# Reading a nanobody interface on a DUF427 protein

The starting design is a nanobody that sits against a DUF427 domain-containing protein from Rhodospirillales using all three of its CDR loops. Every structure here is a computational prediction, and every outcome is calculated at the modelled interface rather than measured.

Target: MHGVMVMGPGPGYEKYPEHTVHLERDDRRIQVNFQGVTIADTRNAIMLHEAGYDPVAYIPRGDVRTELLSETSRETHCPFKGYASYWSIEVGDKTAENAAWAYPRSYEEVTELADCIAFDKRFVEVVVVSEH

Starting nanobody: QVQLVETGGGSVQAGDSLTLSCAASERLSPLEDIGWYRQVPGKEREPVAALDSFSDITNYADSVEGRFTISRDNAKNTMYLRMSSLKPEDTAVYYCAAIRTHNPGYKTDYWGQGTQVTVSS

The two are predicted to dock like this:
């Protein structure tokens, strides 16, 4: 029985103690669309608010059509969030390379993101569904 | 949003030194790397030097390594490119940039307006 491996504090805060990352639960209906296909649909997003950046919706994996994602070898490091892993989005013959990411190895400040996927708005549309 | 303004360009002779400055209108995010790029008319803009904001690791184009030095002064919110042993082939418009590389998602880059460097033989 393996235990949960918790990474320590983000090392970036030592050099940049004023940097802020705030997580907010969001119960609005959020859809992610690629090439006219809804690839994620959730009422359980975690909105990441990071100093200097627009908010990013992190979507629970269970609300993502992961059969449309193919993992790539790309990895990047954020000194505040951890190590990002990437997926390409594939719908029919259309591909958006490295257009989704997650932090399966996340620092303790953002461990709530470890089971979530975020999407690159250059390739997808992220919409809050309005219900009248 | 963030404005970058280059200064220090001009005309010099081969072998001279010149220091470019880039002032930012507000503090840059720690998730943005800073860099210098250059462009010769008719060619695409090419990287010259980069500085990782977290690690302070620097990278240089092969053509300038050993001659150019990138640095920053966080108190002045200013970036520098010290250019020594200048050659006529260093003649270009030089741009400073802040490039978002540590945060996935779409890339929002900030660019200066450019400053001309001309090196005569």
């Amino acid at each position: 029985m393996h235990g949960v491996m918790v990474m320590g504090p983000g090392p970036g805060y030592e050099k940049y103690p004023e940097h802020t990352v705030h997580l907010e639960r969001d119960d609005r209906r959020i859809q992610v669309n690629f090439q006219g296909v809804t690839i994620a649909d959730t009422r359980n997003a975690i909105m990441l608010h990071e100093a200097g950046y627009d908010p990013v919706a992190y979507i629970p994996r269970g609300d993502v059509r992961t059969e449309l994602l193919s993992e790539t070898s790309r990895e990047t490091h954020c000194p505040f969030k951890g190590y990002a892993s990437y997926w390409s989005i594939e719908v029919g013959d259309k591909t958006a390379e490295n257009a989704a990411w997650a932090y399966p190895r996340s620092y303790e400040e953002v461990t709530e993101l470890a089971d979530c996927i975020a999407f690159d708005k250059r390739f997808v549309e992220v919409v809050v569904v309005s219900e009248h | 949003q963030v404005q970058l303004v280059e200064t220090g360009g001009g005309s010099v002779q081969a072998g001279d030194s010149l220091t470019l400055s880039c002032a930012a209108s507000e503090r840059l995010s720690p998730l943005e790397d800073i860099g210098w790029y250059r462009q010769v008319p008719g060619k695409e803009r090419e990287p010259v030097a980069a500085l990782d904001s977290f690690s302070d690791i620097t990278n240089y184009a092969d053509s300038v390594e050993g001659r150019f030095t990138i640095s920053r002064d966080n108190a002045k919110n200013t970036m520098y490119l010290r250019m020594s042993s200048l050659k006529p082939e260093d003649t270009a418009v030089y741009y400073c940039a802040a490039i978002r590389t540590h945060n996935p998602g779409y890339k929002t880059d900030y660019w200066g307006q450019g400053t001309q460097v001309t090196v005569s033989s």

Numbering runs sequentially along each chain, with no antibody scheme. In the binder, CDR1 rests P30 and L31 against target F80 and its neighbours, CDR2 lies beside target K15, and CDR3 runs past target Y53 toward W101. Swaps are always in the binder, and each design is built on the baseline, the best design so far.

## CDR2 and the middle of CDR3

Does S53Y/G105W make the predicted association less stable? Yes, much less. Binder S53 forms backbone hydrogen bonds with target K15 and Y16, while G105 grazes target W101, D120 and R122. The variant cannot be placed reliably, perhaps because large rings crowd sites that held very small residues.

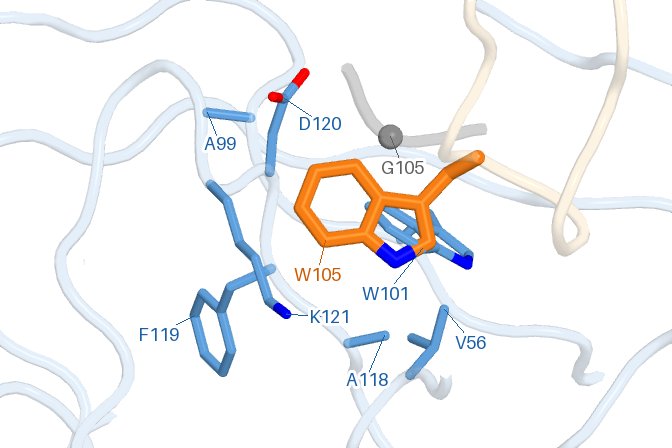
G105W overlaid on the baseline pose near target W101 and D120, with the old side chain gray, the new one orange and target residues blue. The close-ups each come from a single predicted structure, whose polar contacts are dashed; a bond that most other predictions lack is treated as absent in the text.

Is F54L/P104M predicted to outperform the baseline? No, it falls far short. Binder F54 packs against target P11, G12 and P79, and P104 against target Y86, W101 and Y103. Both replacements are hydrophobic, yet no dependable pose emerges, suggesting that ring shape matters at one or both sites.

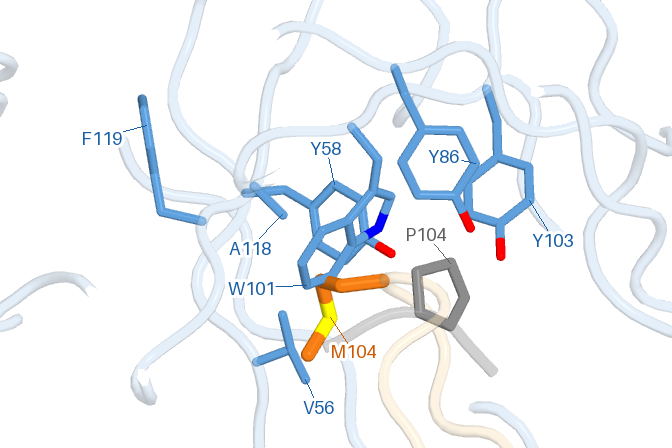
P104M overlaid on the baseline pose near target Y86, W101 and Y103.

Is predicted binding lost with P30L/R100M? Yes, it declines sharply. In the baseline, P30 nestles against target Y16, H19 and F80, and R100 leans on target Y53. The new pose is uncertain. Methionine could plausibly pack as arginine's stem does, so losing the rigid proline is the likelier problem.

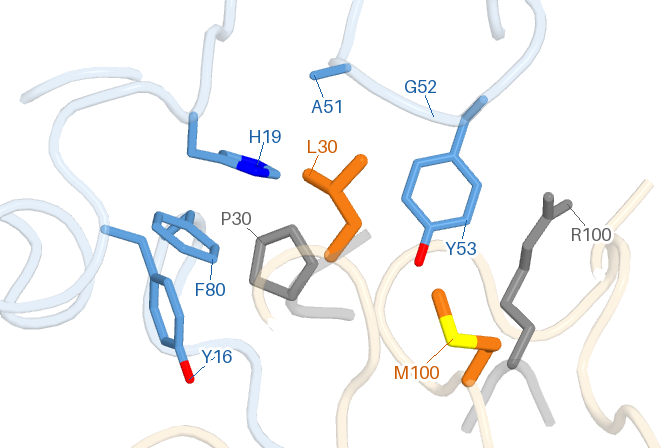
P30L/R100M beside target Y16, H19, Y53 and F80.

Compared with the baseline, does F54L/P104I/G105A improve modelled binding? No, it is far weaker, with no trustworthy pose. The same two packing rings are removed, along with a glycine. Proline and glycine both allow distinctive turns, so CDR3 may lose its shape.

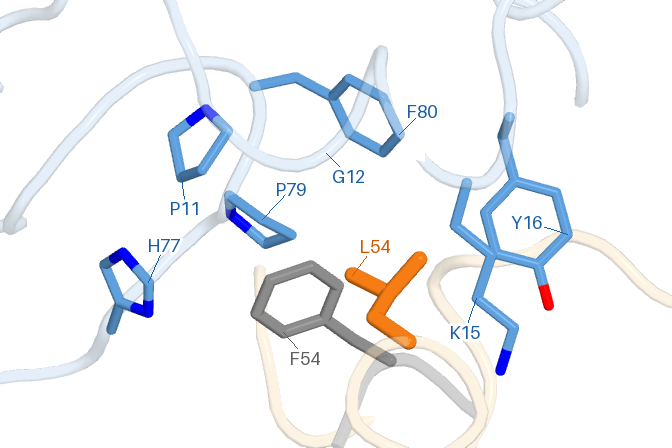
F54L near target P11, G12 and P79.

## CDR1 and its partner loops

Is L31P/F54M predicted to bind more strongly? No, more weakly. Binder L31 packs against target Y53, C78, P79 and F80, whereas proline reaches only target Y16. M54 keeps the backbone bond to target K15 and touches Y16 and P79, but misses P11 and G12. New contacts from binder Y106 to target Y53 and D54 apparently do not compensate.

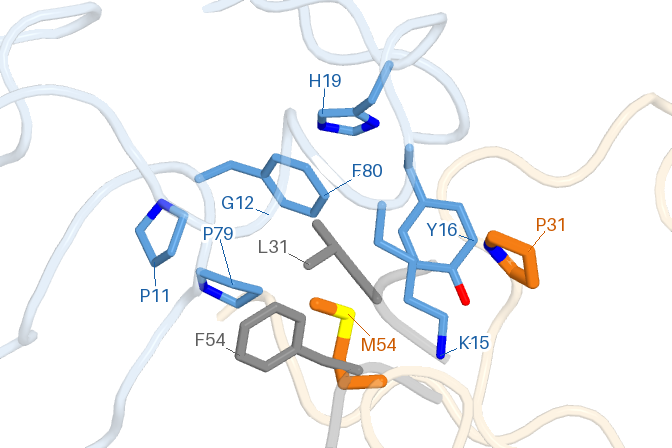
L31P/F54M near target K15, Y16, P79 and F80.

Does L31F/E32Y destabilize the modelled complex? Yes, greatly, and its arrangement becomes uncertain. Binder E32 only brushes target Y53, while L31 is surrounded by neighbours. Phenylalanine may be too bulky there, although the paired swaps cannot establish that.

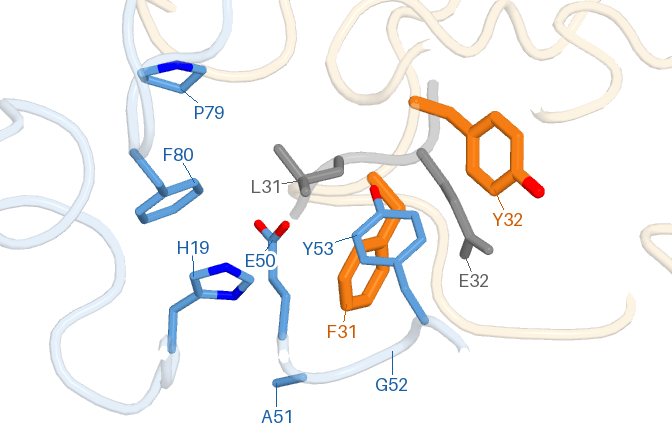
L31F/E32Y beside target Y53, P79 and F80.

Is R27N/F54E/P104S expected to beat the baseline? No, it does far worse and lacks a reliable pose. Binder R27 hardly touches target E18, but F54 and P104 both make nonpolar contacts. A charged glutamate and a small polar serine are probably poor substitutes for them.

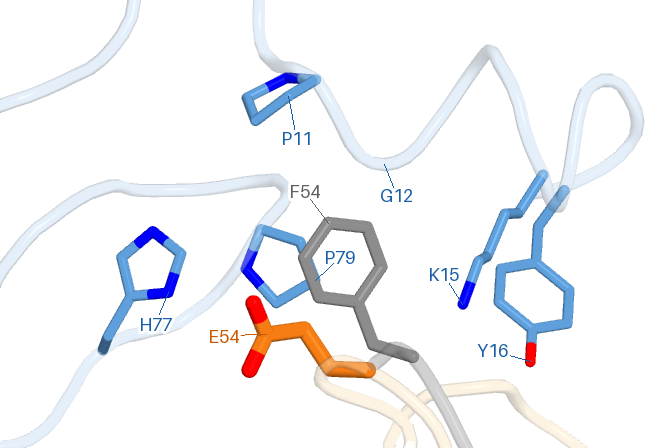
F54E near target P11, G12, K15 and P79.

Does P30I/E32W/Y106L cost predicted binding? Yes, binding declines. The swaps remove the proline against target Y16, H19 and F80, add bulk near target Y53, and take away the tyrosine lying on target R122. The pose is too uncertain to show which matters.

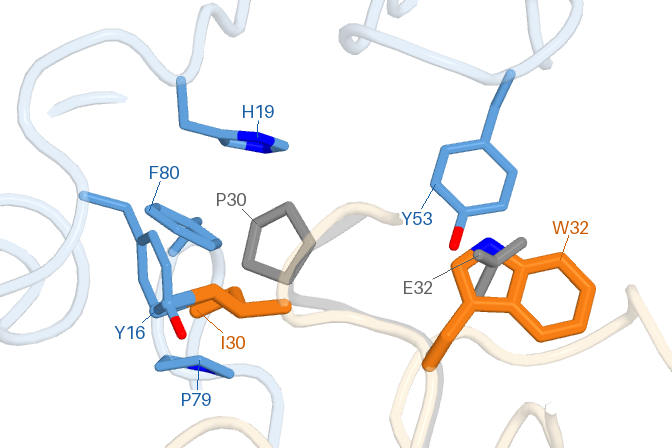
P30I/E32W near target Y16, H19, Y53 and F80.

Does L31H/Y106K improve on the baseline's predicted binding? No, it weakens it. Binder H31 gains a hydrogen bond to target E50 and still packs on Y53 and F80, but leaves C78 and P79. K106 only skims target D120 and R122. Aromatic rings stack well on arginine while lysine repels it, which may outweigh the added bond.

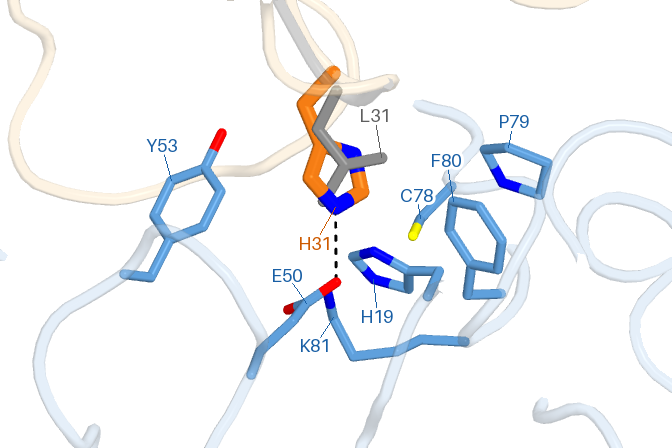
L31H among target E50, Y53 and F80.

## Around target K15 and Y53

Is F54L/D56W predicted to bind more tightly? No, less tightly. Binder L54 retains its backbone bond to target K15 and its packing on P79, but loses P11 and G12. W56 trades aspartate's salt bridge with K15 for packing on that lysine and a hydrogen bond to target Y16. Binder S53 also loses its backbone bond to K15. The original charge pair and broader ring seem to suit this patch better.

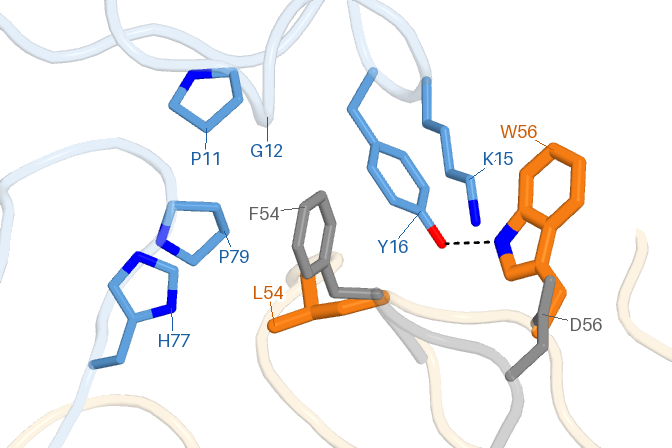
F54L/D56W around target K15, Y16 and P79.

Does P30F/F54K/Y106W make the computed association less stable? Yes, by a wide margin, leaving no credible pose. Three packing residues change together: P30 on target F80, F54 on target P79 and Y106 on target R122. One possible penalty is the new positive charge beside target K15.

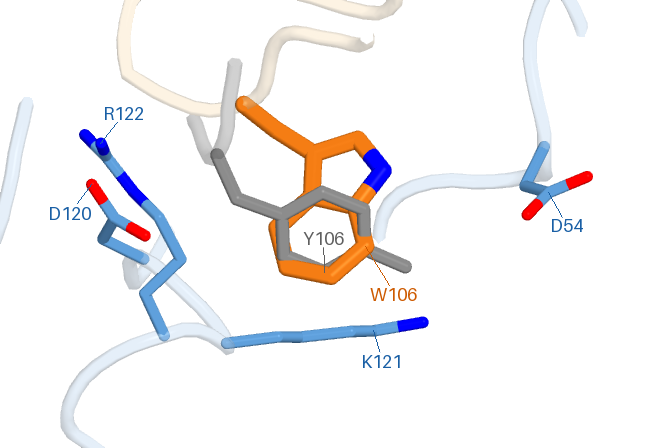
Y106W overlaid on the baseline pose near target D120 and R122.

Is E32Y/R100I predicted to outperform the baseline? Yes, and it becomes the new baseline. Binder I100 packs on target Y53 as arginine did, so that contact evidently needs no charge. Y32 has no lasting target contact, and binder L31 shifts from target C78 and P79 toward H19. These contacts do not clearly explain the gain. E32Y being tolerated here does cast suspicion on L31F in their earlier pairing.

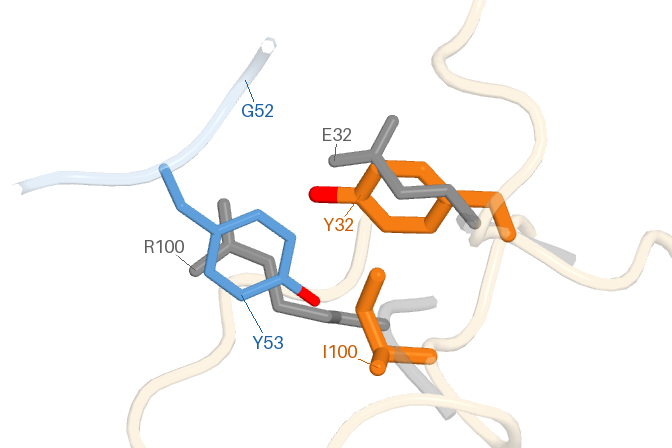
E32Y/R100I near target G52 and Y53.

## CDR3 and the edges of the interface

Is modelled binding lost with P30I/H102Y/N103H? Yes, it drops steeply and the pose is unresolved. Binder H102 hydrogen-bonds to the backbone of target H77 and packs on P79. N103 bonds to target E50 and K81 while touching Y53. Asparagine's amide can donate to one charged partner and accept from the other, a geometry histidine may not match. The loss of P30 could also be responsible.

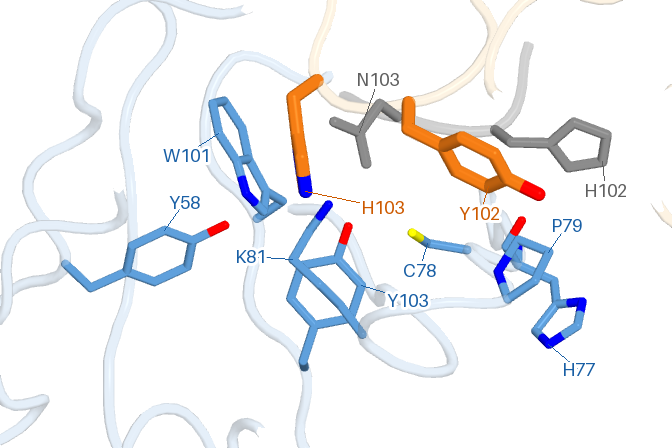
H102Y/N103H overlaid on the baseline pose near target H77, P79 and K81.

Compared with the baseline, does R27H/P104T improve predicted binding? No, binding declines. Binder R27 forms a salt bridge with target E18 in this baseline, which histidine gives up. T104 hydrogen-bonds to target D120 instead of packing on Y86, W101 and Y103. Binder H102 finds new contacts but leaves target P79, N103 loses target K81, and P30 loses target H19. The polar bond seems a poor exchange for proline's seat among the aromatics.

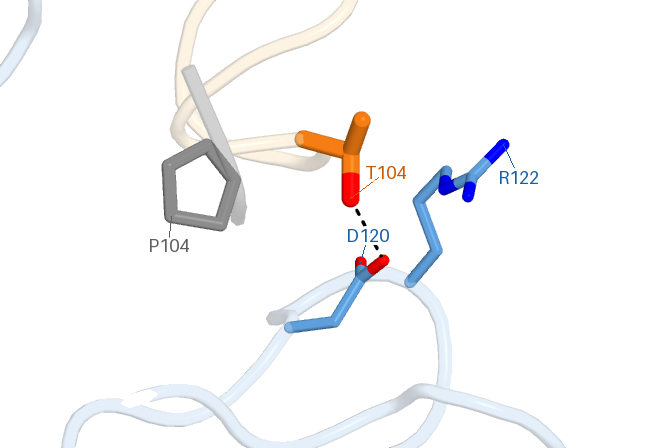
P104T near target D120 and R122, with the baseline binder overlaid on the new pose.

Is S55T/H102K predicted to bind more strongly? Yes, and both swaps carry forward. Binder S55 had no persistent contact, and threonine just grazes target K15. K102 keeps the packing on target P79, presumably through its carbon chain, but drops the bond to H77. That bond appears dispensable, though the contacts leave the improvement unexplained.

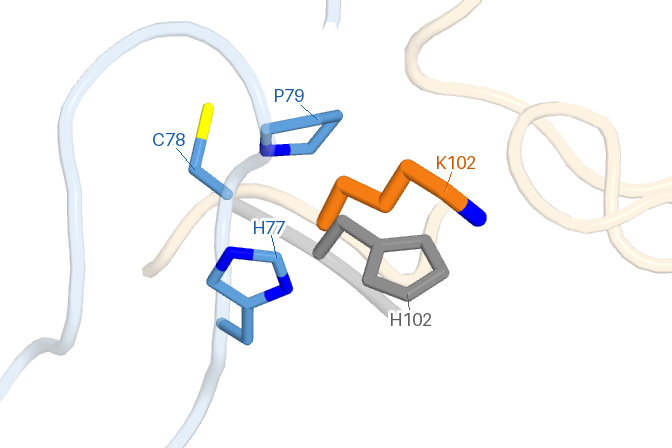
H102K beside target H77, C78 and P79.

Does P30G/T55E destabilize the predicted complex? Yes, severely, with no pose that can be trusted. Glutamate at binder position 55 might complement nearby target K15, but glycine removes the ring packed against target Y16, H19 and F80. It probably loosens CDR1 as well.

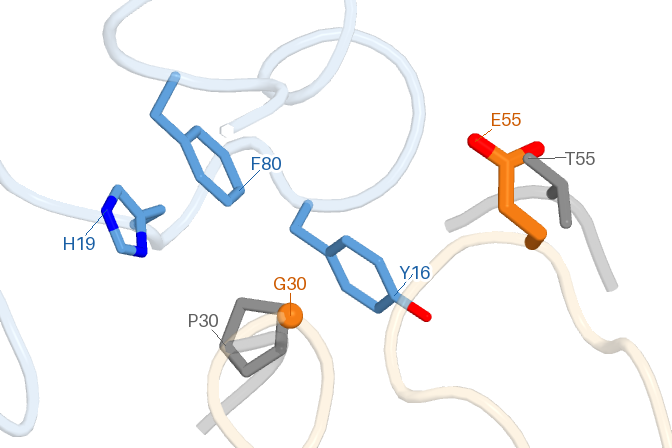
P30G/T55E, with target Y16, H19 and F80.

Is R27H/I100L/T108Y expected to outperform the baseline? Yes, and it takes over as baseline. Binder L100 still packs on target Y53, and binder P104 gains a backbone hydrogen bond to that tyrosine. Neither H27 nor Y108 touches the target consistently, so CDR3 may simply sit better. The gain comes despite losing the salt bridge to target E18, which points toward P104T as the problem in R27H/P104T.

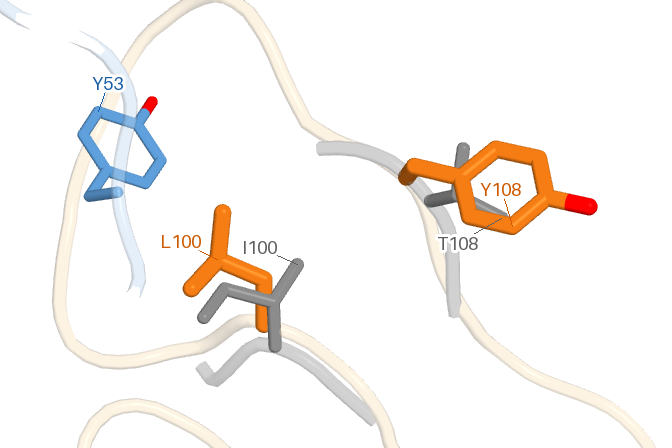
I100L/T108Y, with target Y53.

Is predicted binding lost with P30L/K102N? Yes, it falls a long way, and the variant has no reliable placement. Binder K102 packs on target C78 and P79 in this baseline, which the shorter asparagine may fail to reach. P30 again leaves its aromatic neighbours, a feature of several losing designs.

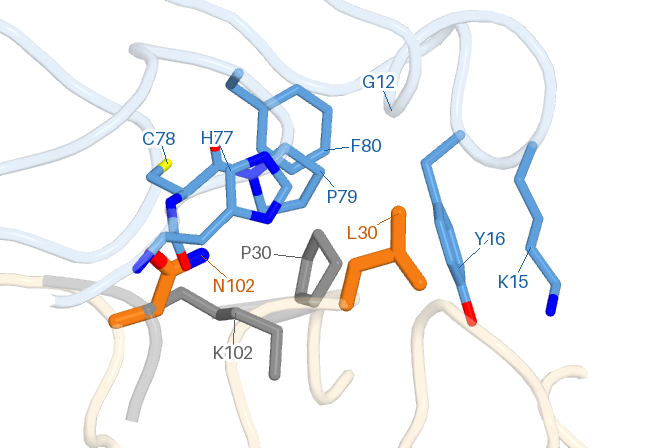
P30L/K102N near target Y16, C78, P79 and F80.

## The whole interface

The best design carries R27H/E32Y/S55T/R100L/H102K/T108Y. It is predicted to bind far better than the start, and its interface is modelled with confidence.

Final nanobody: QVQLVETGGGSVQAGDSLTLSCAASEHLSPLYDIGWYRQVPGKEREPVAALDSFTDITNYADSVEGRFTISRDNAKNTMYLRMSSLKPEDTAVYYCAAILTKNPGYKYDYWGQGTQVTVSS

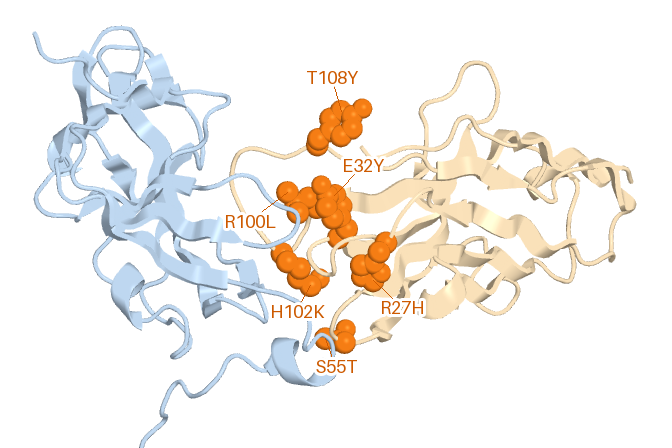
The final complex, with the target pale blue, the binder pale orange and side chains that differ from the start as orange spheres.

The predictions favor keeping three binder rings: P30 against target Y16, H19 and F80, F54 across target P11, G12 and P79, and P104 against target Y86, W101 and Y103. Every design replacing one of them scores below its baseline, although each also carries other swaps.

Around that core, the models favor leucine at binder position 31 against target F80, an aliphatic residue at 100 against target Y53, lysine at 102 along target C78 and P79, and tyrosine at 106 on target R122. The polar contacts to preserve are binder D56 with target K15, binder N103 with target E50 and K81, and the CDR2 backbone bonds to target K15 and Y16.

The predicted gains all come with swaps at lightly engaged or peripheral positions. The predictions discourage adding bulk at binder positions 31, 53 and 105, putting charge at 54, or trading fitted packing for an extra hydrogen bond.